Side-chain substitutions in a minibinder designed against an isochorismatase hydrolase

The starting design is a 63-residue minibinder that rests two helices against an isochorismatase hydrolase from the Terrabacteria group. Nothing described here is measured: all structures and effects on binding are computed predictions.

Target sequence, which may represent one domain of the protein: MSEALLIVDVQGGFINDFTHHIPQRIVQLIERDRYSPILFTRFINQPDAPYSRFLGWEGCNCEPETNMAPELESFAEQDLIFSKLGLCGLPNELADYLQQQNIKSLLIVGIDTDMCVLKIAMDIFDLGIEPIVLTDCCASTAGLQAHLAGLAVLSRNIGATRLRDAGLGGGMLAAP

Starting binder sequence: MSLKGKYAKRIRKDVEEFLELLREKMKATGEDLDEDDLENLDYAKVYLRLHGFSEEEISKFKV

Computed backbone of the complex, before any changes:
Amino acid sequence: MSEALLIVDVQGGFINDFTHHIPQRIVQLIERDRYSPILFTRFINQPDAPYSRFLGWEGCNCEPETNMAPELESFAEQDLIFSKLGLCGLPNELADYLQQQNIKSLLIVGIDTDMCVLKIAMDIFDLGIEPIVLTDCCASTAGLQAHLAGLAVLSRNIGATRLRDAGLGGGMLAAP
Amino acid sequence: MSLKGKYAKRIRKDVEEFLELLREKMKATGEDLDEDDLENLDYAKVYLRLHGFSEEEISKFKV
Repeated sequence: MSEALLIVDVQGGFINDFTHHIPQRIVQLIERDRYSPILFTRFINQPDAPYSRFLGWEGCNCEPETNMAPELESFAEQDLIFSKLGLCGLPNELADYLQQQNIKSLLIVGIDTDMCVLKIAMDIFDLGIEPIVLTDCCASTAGLQAHLAGLAVLSRNIGATRLRDAGLGGGMLAAP
Repeated sequence: MSLKGKYAKRIRKDVEEFLELLREKMKATGEDLDEDDLENLDYAKVYLRLHGFSEEEISKFKV
């Protein structure tokens, strides 16, 4: 039985010095194992959304920043891409999809560990769907310390056993 | 240009700042690293590996 995979916000606007490895890392994951379905979220910032009003941030509001990382385009089915319009967290259409497909467990990868990944994992938890965060396939645009803070909060909220390394090699000695 | 070469200075600084926080914690408490600190150090090693650092280079990052 194939596991469901959710790829969170792996988009041009979220690729920087700290996250550039994530698109290729996720390709390695998908090529090693078979996941079904493979689901995507896409953040699209909006005028006067909370990010603009409260954080003073206007990024990721149009192409090319809103575009899926090119390494992942061949895996993305259009009806399995769920847009988030100026808000963080699990989109209603994705929540409906997960329930309609009777998905009981969801592997979560992407950007940012401490923001959208965190919030979506907790939203999925609240739906009674088991969230499993693949820690070596997540990163934060704010760097290592933000990533680690995200993991600490996730560990407390969804349980440490649901934070897993994907085990893709490259010296993953602590992999389960 | 190699991927590591382009980002290596920034990533090294990011990890060194994390290590300095651990050293400051040990100095302030007078205690060795706890299990959470050790797990975070392991995550930091994975982070370096994913950014193209060799095991020899990674071994030089010490508290």

On binder helix 1, Leu3 and Tyr7 lie against target His20, and Tyr7 also meets target Asp17, which forms a salt bridge with binder Arg10. Binder Arg10, Ile11 and Asp14 gather around target Phe18, and Asp14 hydrogen-bonds to the backbone of target Leu144. Farther along, the binder's own Phe18 covers target Leu144 and Leu148, and its Leu21 meets target Gln145.

On helix 2, binder Asn40, Tyr43 and Tyr47 line the nonpolar patch formed by target Leu144, Leu148 and Leu151. Binder Val46 and Arg49 reach target Met172 and Gly170, respectively, while Leu50 and His51 sit beside target His21. All substitutions are in the binder, and each variant is compared with the parent sequence, meaning the best design up to that point.

Effect of p.Tyr43Phe on predicted target engagement: greatly reduced. Binder Tyr43, on helix 2, lies against target Leu148 and Leu151, whereas the variant cannot be placed on the target with confidence. Phenylalanine keeps the ring and lacks only the hydroxyl, so a polar tip may matter here, although the starting contacts show no hydrogen bond to explain why. The parent sequence is kept.

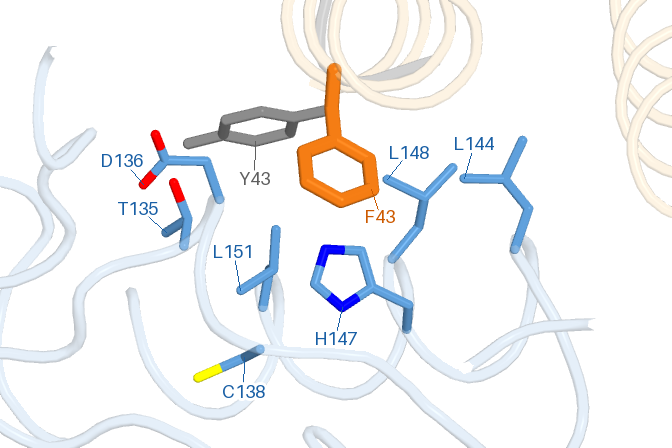
The p.Tyr43Phe variant laid onto the parent pose near target Leu144, His147, Leu148 and Leu151, with the old side chain in gray, the new one in orange and target residues in blue. Only one of the repeated predictions is pictured each time, with dashes for its possible hydrogen bonds; the text goes by what most predictions agree on, which may be fewer bonds.

The variant combining p.Ile11Asp and p.Tyr43Val is predicted to bind much less strongly. In the parent, Ile11 on helix 1 touches target Phe18 and Tyr43 reaches target Leu148 and Leu151; the variant has no reliable bound arrangement. Aspartate puts a charge beside an aromatic ring, and valine may be too short to reach the leucines. Either could be responsible, and neither is retained.

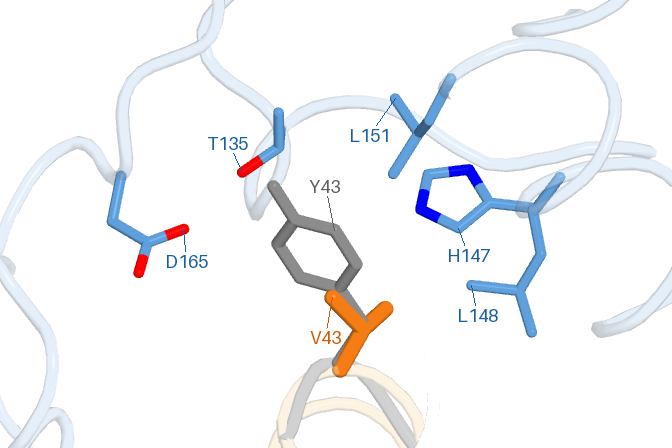
Substitution p.Tyr43Val, with the variant laid onto the parent pose near target His147, Leu148 and Leu151.

Predicted consequence of p.Ile11Met with p.Leu50Met: greatly weakened binding. Ile11 contacts target Phe18, and Leu50 on helix 2 fits against target His21, Arg25 and Asp136. With both methionines, the model settles on no convincing complex. Methionine is also hydrophobic but is unbranched and more flexible, which suggests that shape matters at one or both sites. Both substitutions are discarded.

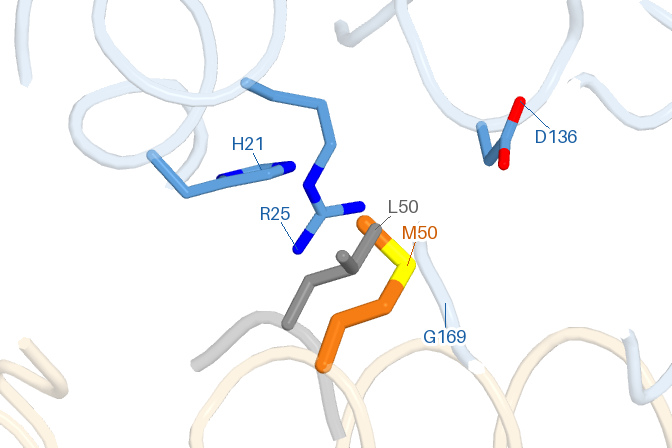
Substitution p.Leu50Met beside target His21, Arg25 and Asp136.

Effect of p.Val46Thr on predicted target engagement: greatly improved. Val46 on helix 2 rests on target Met172, whereas Thr46 only grazes target Gly169. Binder Phe18 gains contact with target Gln145, and binder Arg49 leaves target Gly170. Threonine exchanges a methyl group for a hydroxyl at nearly constant size, which may suit the exposed backbone of this glycine-rich stretch, but the contacts do not account for so large a gain. This variant becomes the parent sequence.

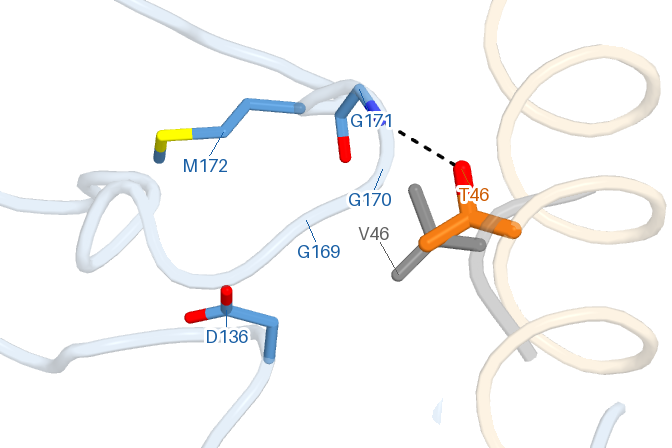
Substitution p.Val46Thr beside the target segment from Gly169 to Met172.

The variant combining p.Asp14Asn and p.Tyr43Lys is predicted to bind about as strongly as its parent. On helix 1, Asn14 keeps the contacts of Asp14 with target Phe18, Gly143 and Leu144, including the backbone hydrogen bond, which evidently can form without a negative charge. In the current parent, Tyr43 touches target Leu144, His147 and Leu148 and hydrogen-bonds to His147; Lys43 instead lies along Leu148 and Leu151. The binder shifts, bringing its Leu3 against target His20. The substitutions could be individually neutral or could offset each other, and neither is adopted from this variant.

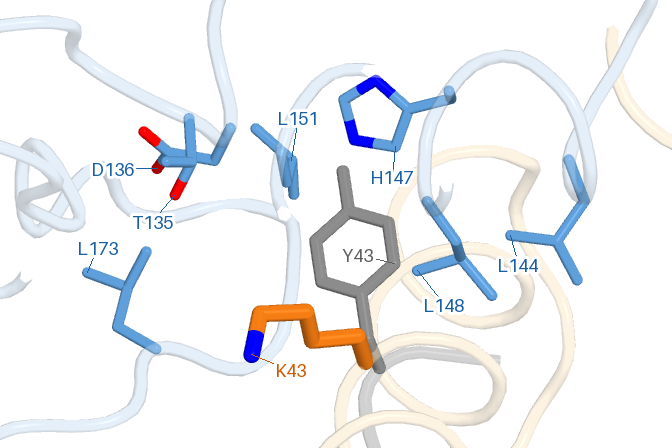
Substitution p.Tyr43Lys among target Leu144, His147, Leu148 and Leu151.

Predicted consequence of p.Tyr7Val with p.Tyr43Lys: strengthened binding. On helix 1, the smaller Val7 keeps the contact of Tyr7 with target Asp17 but no longer reaches His20. Lys43 again gives up target Leu144 and the His147 hydrogen bond to lie on Leu148 and Leu151. The binder repositions, and its Phe18 loses target Gln145. The methylene chain of lysine can plausibly cover the leucines while its charge stays in water, but neither substitution is tested alone, so the gain belongs to the pair. Both enter the parent sequence.

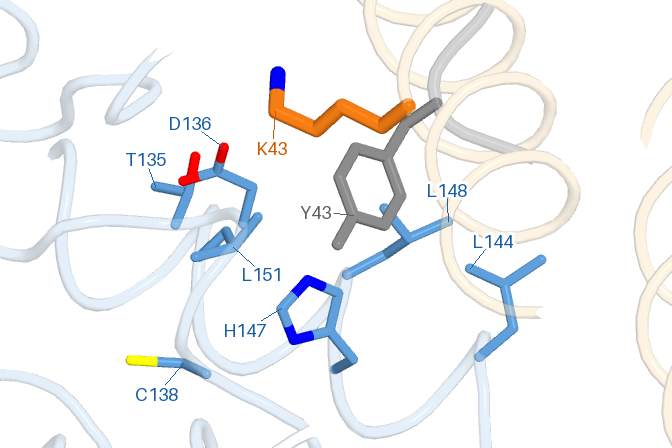
Substitution p.Tyr43Lys near target Thr135, His147, Leu148 and Leu151.

Effect of p.Asp14Glu with p.Glu17Leu on predicted target engagement: greatly reduced. On helix 1 of the parent, Asp14 fits against target Phe18, Gly143 and Leu144, while Glu17 only brushes target Gln145. The variant yields no dependable pose. The extra methylene of glutamate may spoil the hydrogen bond to the Leu144 backbone, which the shorter asparagine preserves, although a hydrophobic leucine at the polar rim could also contribute. The parent sequence stands.

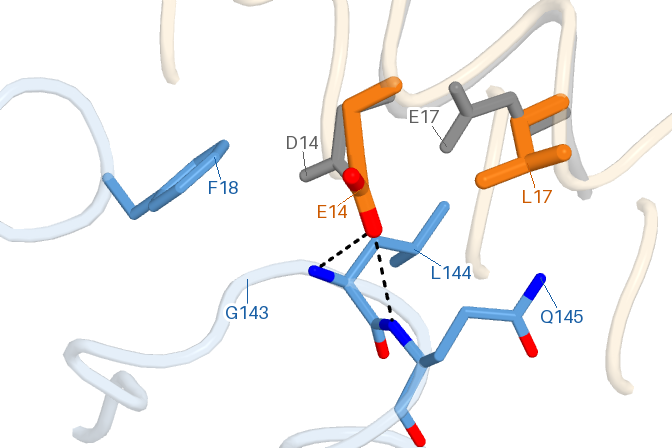
Substitutions p.Asp14Glu and p.Glu17Leu near target Phe18, Gly143, Leu144 and Gln145.

The variant combining p.Lys43Val and p.Arg49Glu is predicted to bind much less strongly. In this parent, Lys43 covers target Leu148 and Leu151, and Arg49, also on helix 2, is again in contact with target Gly170. No confident placement emerges for the variant. The result fits the idea that valine is too short for position 43, but the charge reversal at position 49 is an equally possible cause. Neither substitution is kept.

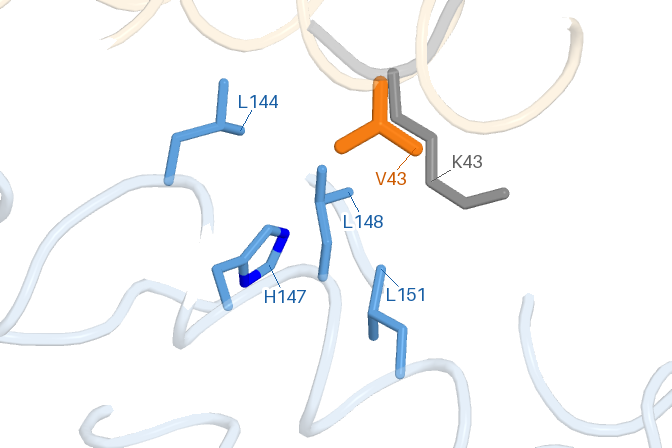
Substitution p.Lys43Val, with the variant laid onto the parent pose near target Leu144, His147, Leu148 and Leu151.

Predicted consequence of p.Lys43Arg: strengthened binding. Arg43 lies against the same target residues as lysine, Leu148 and Leu151, and binder His51 gains a hydrogen bond to target His21. Arginine keeps the positive charge and ends in a broad, flat group that may cover the leucines better. Tyrosine, lysine and arginine all combine reach with a polar end, a plausible requirement at this site. Arg43 is carried forward in the parent sequence.

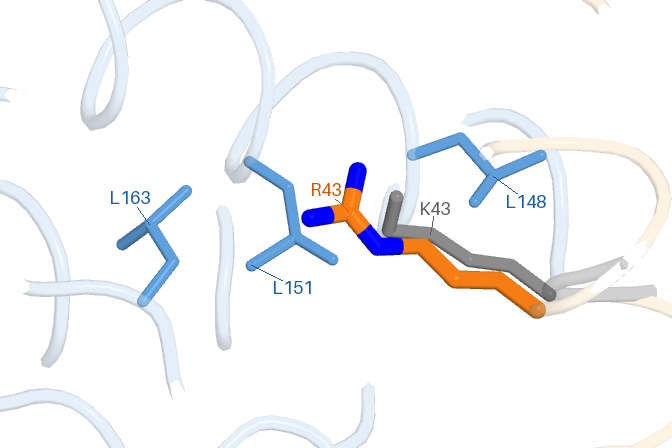
Substitution p.Lys43Arg beside target Leu148, Leu151 and Leu163.

Effect of p.Leu38Gln on predicted target engagement: comparable to the parent. Position 38 belongs to helix 2, but neither leucine nor glutamine makes lasting contact with the target. This probably explains why a change from nonpolar to polar matters so little. Leu38 is retained.

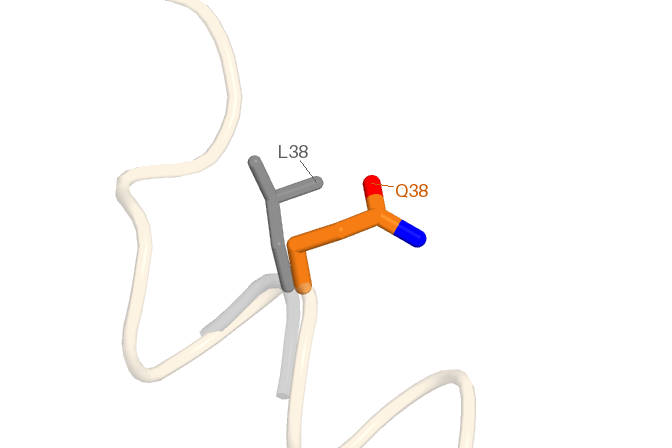
Substitution p.Leu38Gln, with no target residue near enough to be drawn.

The variant combining p.Val15Ile and p.Asn40Arg is predicted to bind much less strongly. In the parent, Val15 on helix 1 skims target Leu144 and Asn40 on helix 2 sits against target Leu148; the variant has no well-defined position on the target. Both replacements are larger and might crowd the leucine patch, and arginine also brings a charge to it. Their effects cannot be separated, and both are dropped.

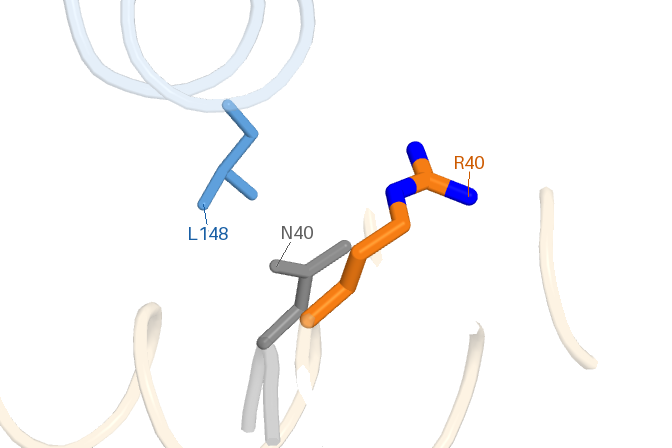
Substitution p.Asn40Arg beside target Leu148.

Predicted consequence of p.Leu3Ala: preserved binding. Leu3, near the start of helix 1, touches target His20 in the starting design but has no persistent target contact in the current parent. Ala3 has none either, so trimming the side chain appears to remove little of use. The parent sequence is unchanged.

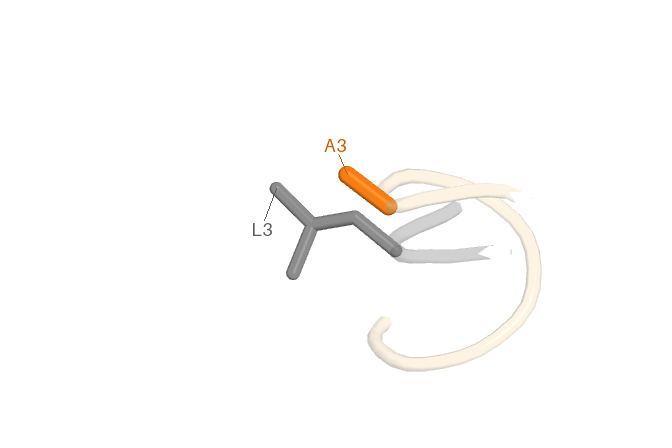
Substitution p.Leu3Ala, with no target residue within drawing range.

Effect of p.Leu50Asp on predicted target engagement: greatly reduced. Leu50 nestles against target His21, Arg25 and Asp136. Asp50 keeps His21 and loses Asp136, while forming a salt bridge with Arg25 and a hydrogen bond to the backbone of target Gly170. The neighboring binder His51 still touches target His20 but loses its hydrogen bond to it, along with its packing and backbone hydrogen bond at target Phe18. The new polar contacts apparently cannot repay the disturbance of His51 and the cost of drawing a carboxylate out of water near Asp136. Leu50 stays.

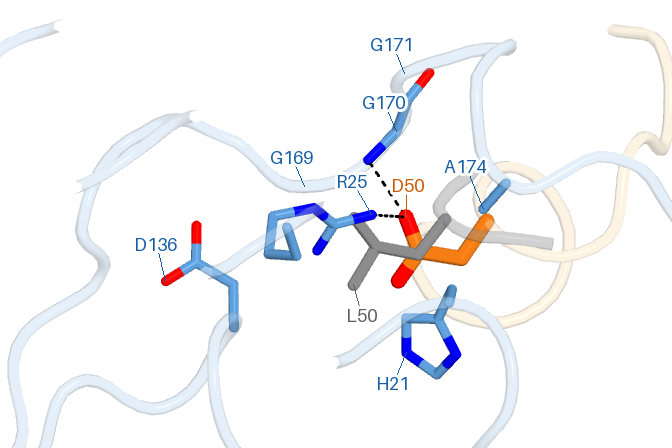
Substitution p.Leu50Asp near target His21, Arg25, Asp136 and Gly170.

The p.Asn40Met variant is predicted to bind less strongly. Asn40 sits firmly against target Leu148, which Met40 only grazes despite being more hydrophobic. Binder Arg43 gains a hydrogen bond to target Thr135, but binder Leu50 loses target His21, and binder His51 loses its hydrogen bonds to target His20 and His21. A longer side chain at position 40 may unseat the far end of helix 2, which would also fit the result for the Arg40 double variant. Asn40 is kept.

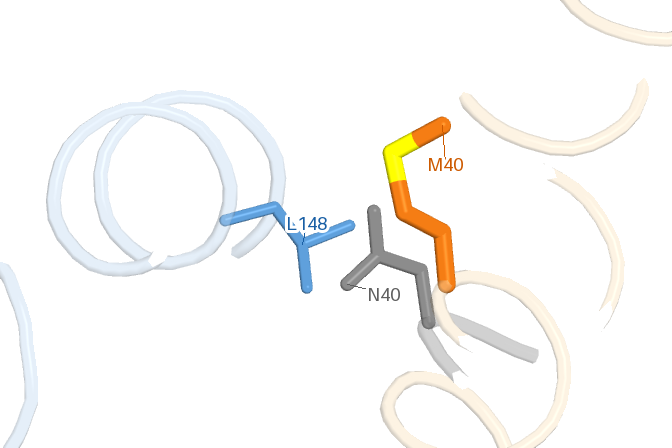
Substitution p.Asn40Met beside target Leu148.

Predicted consequence of p.Glu17Asp: preserved binding. Both Glu17 and Asp17 on binder helix 1 make only glancing contact with target Gln145. Shortening the side chain while keeping its charge seems to matter little at this edge of the interface. The substitution is not adopted.

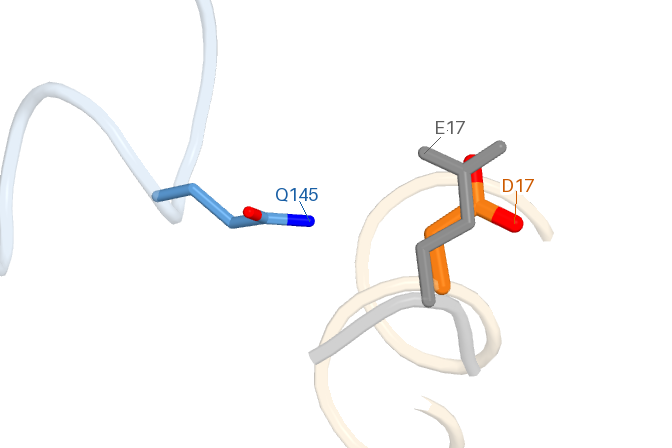
Substitution p.Glu17Asp near target Gln145.

Effect of p.Leu21Met on predicted target engagement: comparable to the parent. Leu21 on helix 1 leans on target Gln145, whereas Met21 scarcely reaches it. Binder Phe18 picks up contact with Gln145, which may compensate. Leu21 remains in the parent sequence.

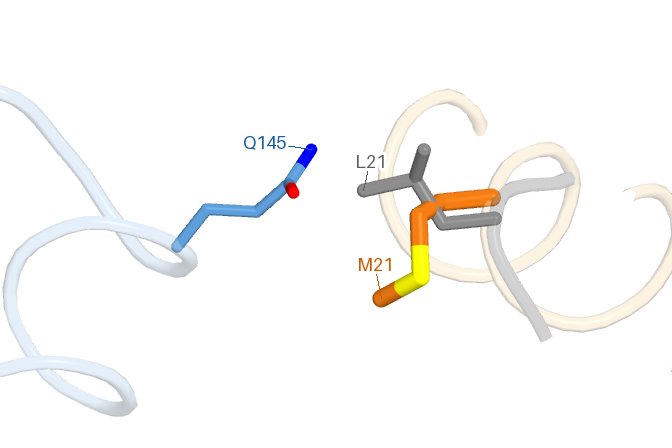
Substitution p.Leu21Met beside target Gln145.

The best design overall carries p.Tyr7Val, p.Tyr43Arg and p.Val46Thr. It has a confidently modelled interface and is predicted to bind much more strongly than the starting design.

Final binder sequence: MSLKGKVAKRIRKDVEEFLELLREKMKATGEDLDEDDLENLDRAKTYLRLHGFSEEEISKFKV

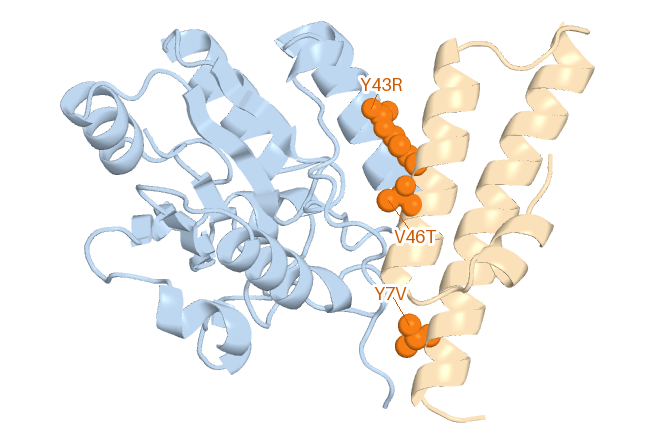
The whole final complex, with the target in pale blue, the binder in pale orange and the side chains that differ from the start as orange spheres.

The predictions favor a binder that holds both the target's leucine patch and the region from its Asp17 to Arg25. At the patch, binder Phe18 and Tyr47 supply aromatic cover, position 40 does best with compact asparagine, and position 43 favors a long side chain with a polar end, with arginine preferred to lysine. Position 14 appears to need a short hydrogen-bond acceptor, aspartate or asparagine, for the backbone of target Leu144. In the other region, binder Arg10 pairs with target Asp17, nonpolar Ile11 meets target Phe18, and branched Leu50 sits beside His51, which hydrogen-bonds to target His20, His21 and the Phe18 backbone. Threonine is strongly favored over valine at position 46, and valine at position 7 is supported as part of a pair. Binder positions 3, 17, 21 and 38 tolerate the single substitutions tried.

The predictions argue against phenylalanine at position 43, methionine at position 40 and aspartate at position 50, even though the last adds a salt bridge. Valine at 43, glutamate at 14, arginine at 40 and replacements of Ile11 also warrant caution, though they fare poorly only in combinations. Above all, the models favor keeping the contacts of binder Leu50 and His51 intact over gaining a new polar contact at their expense.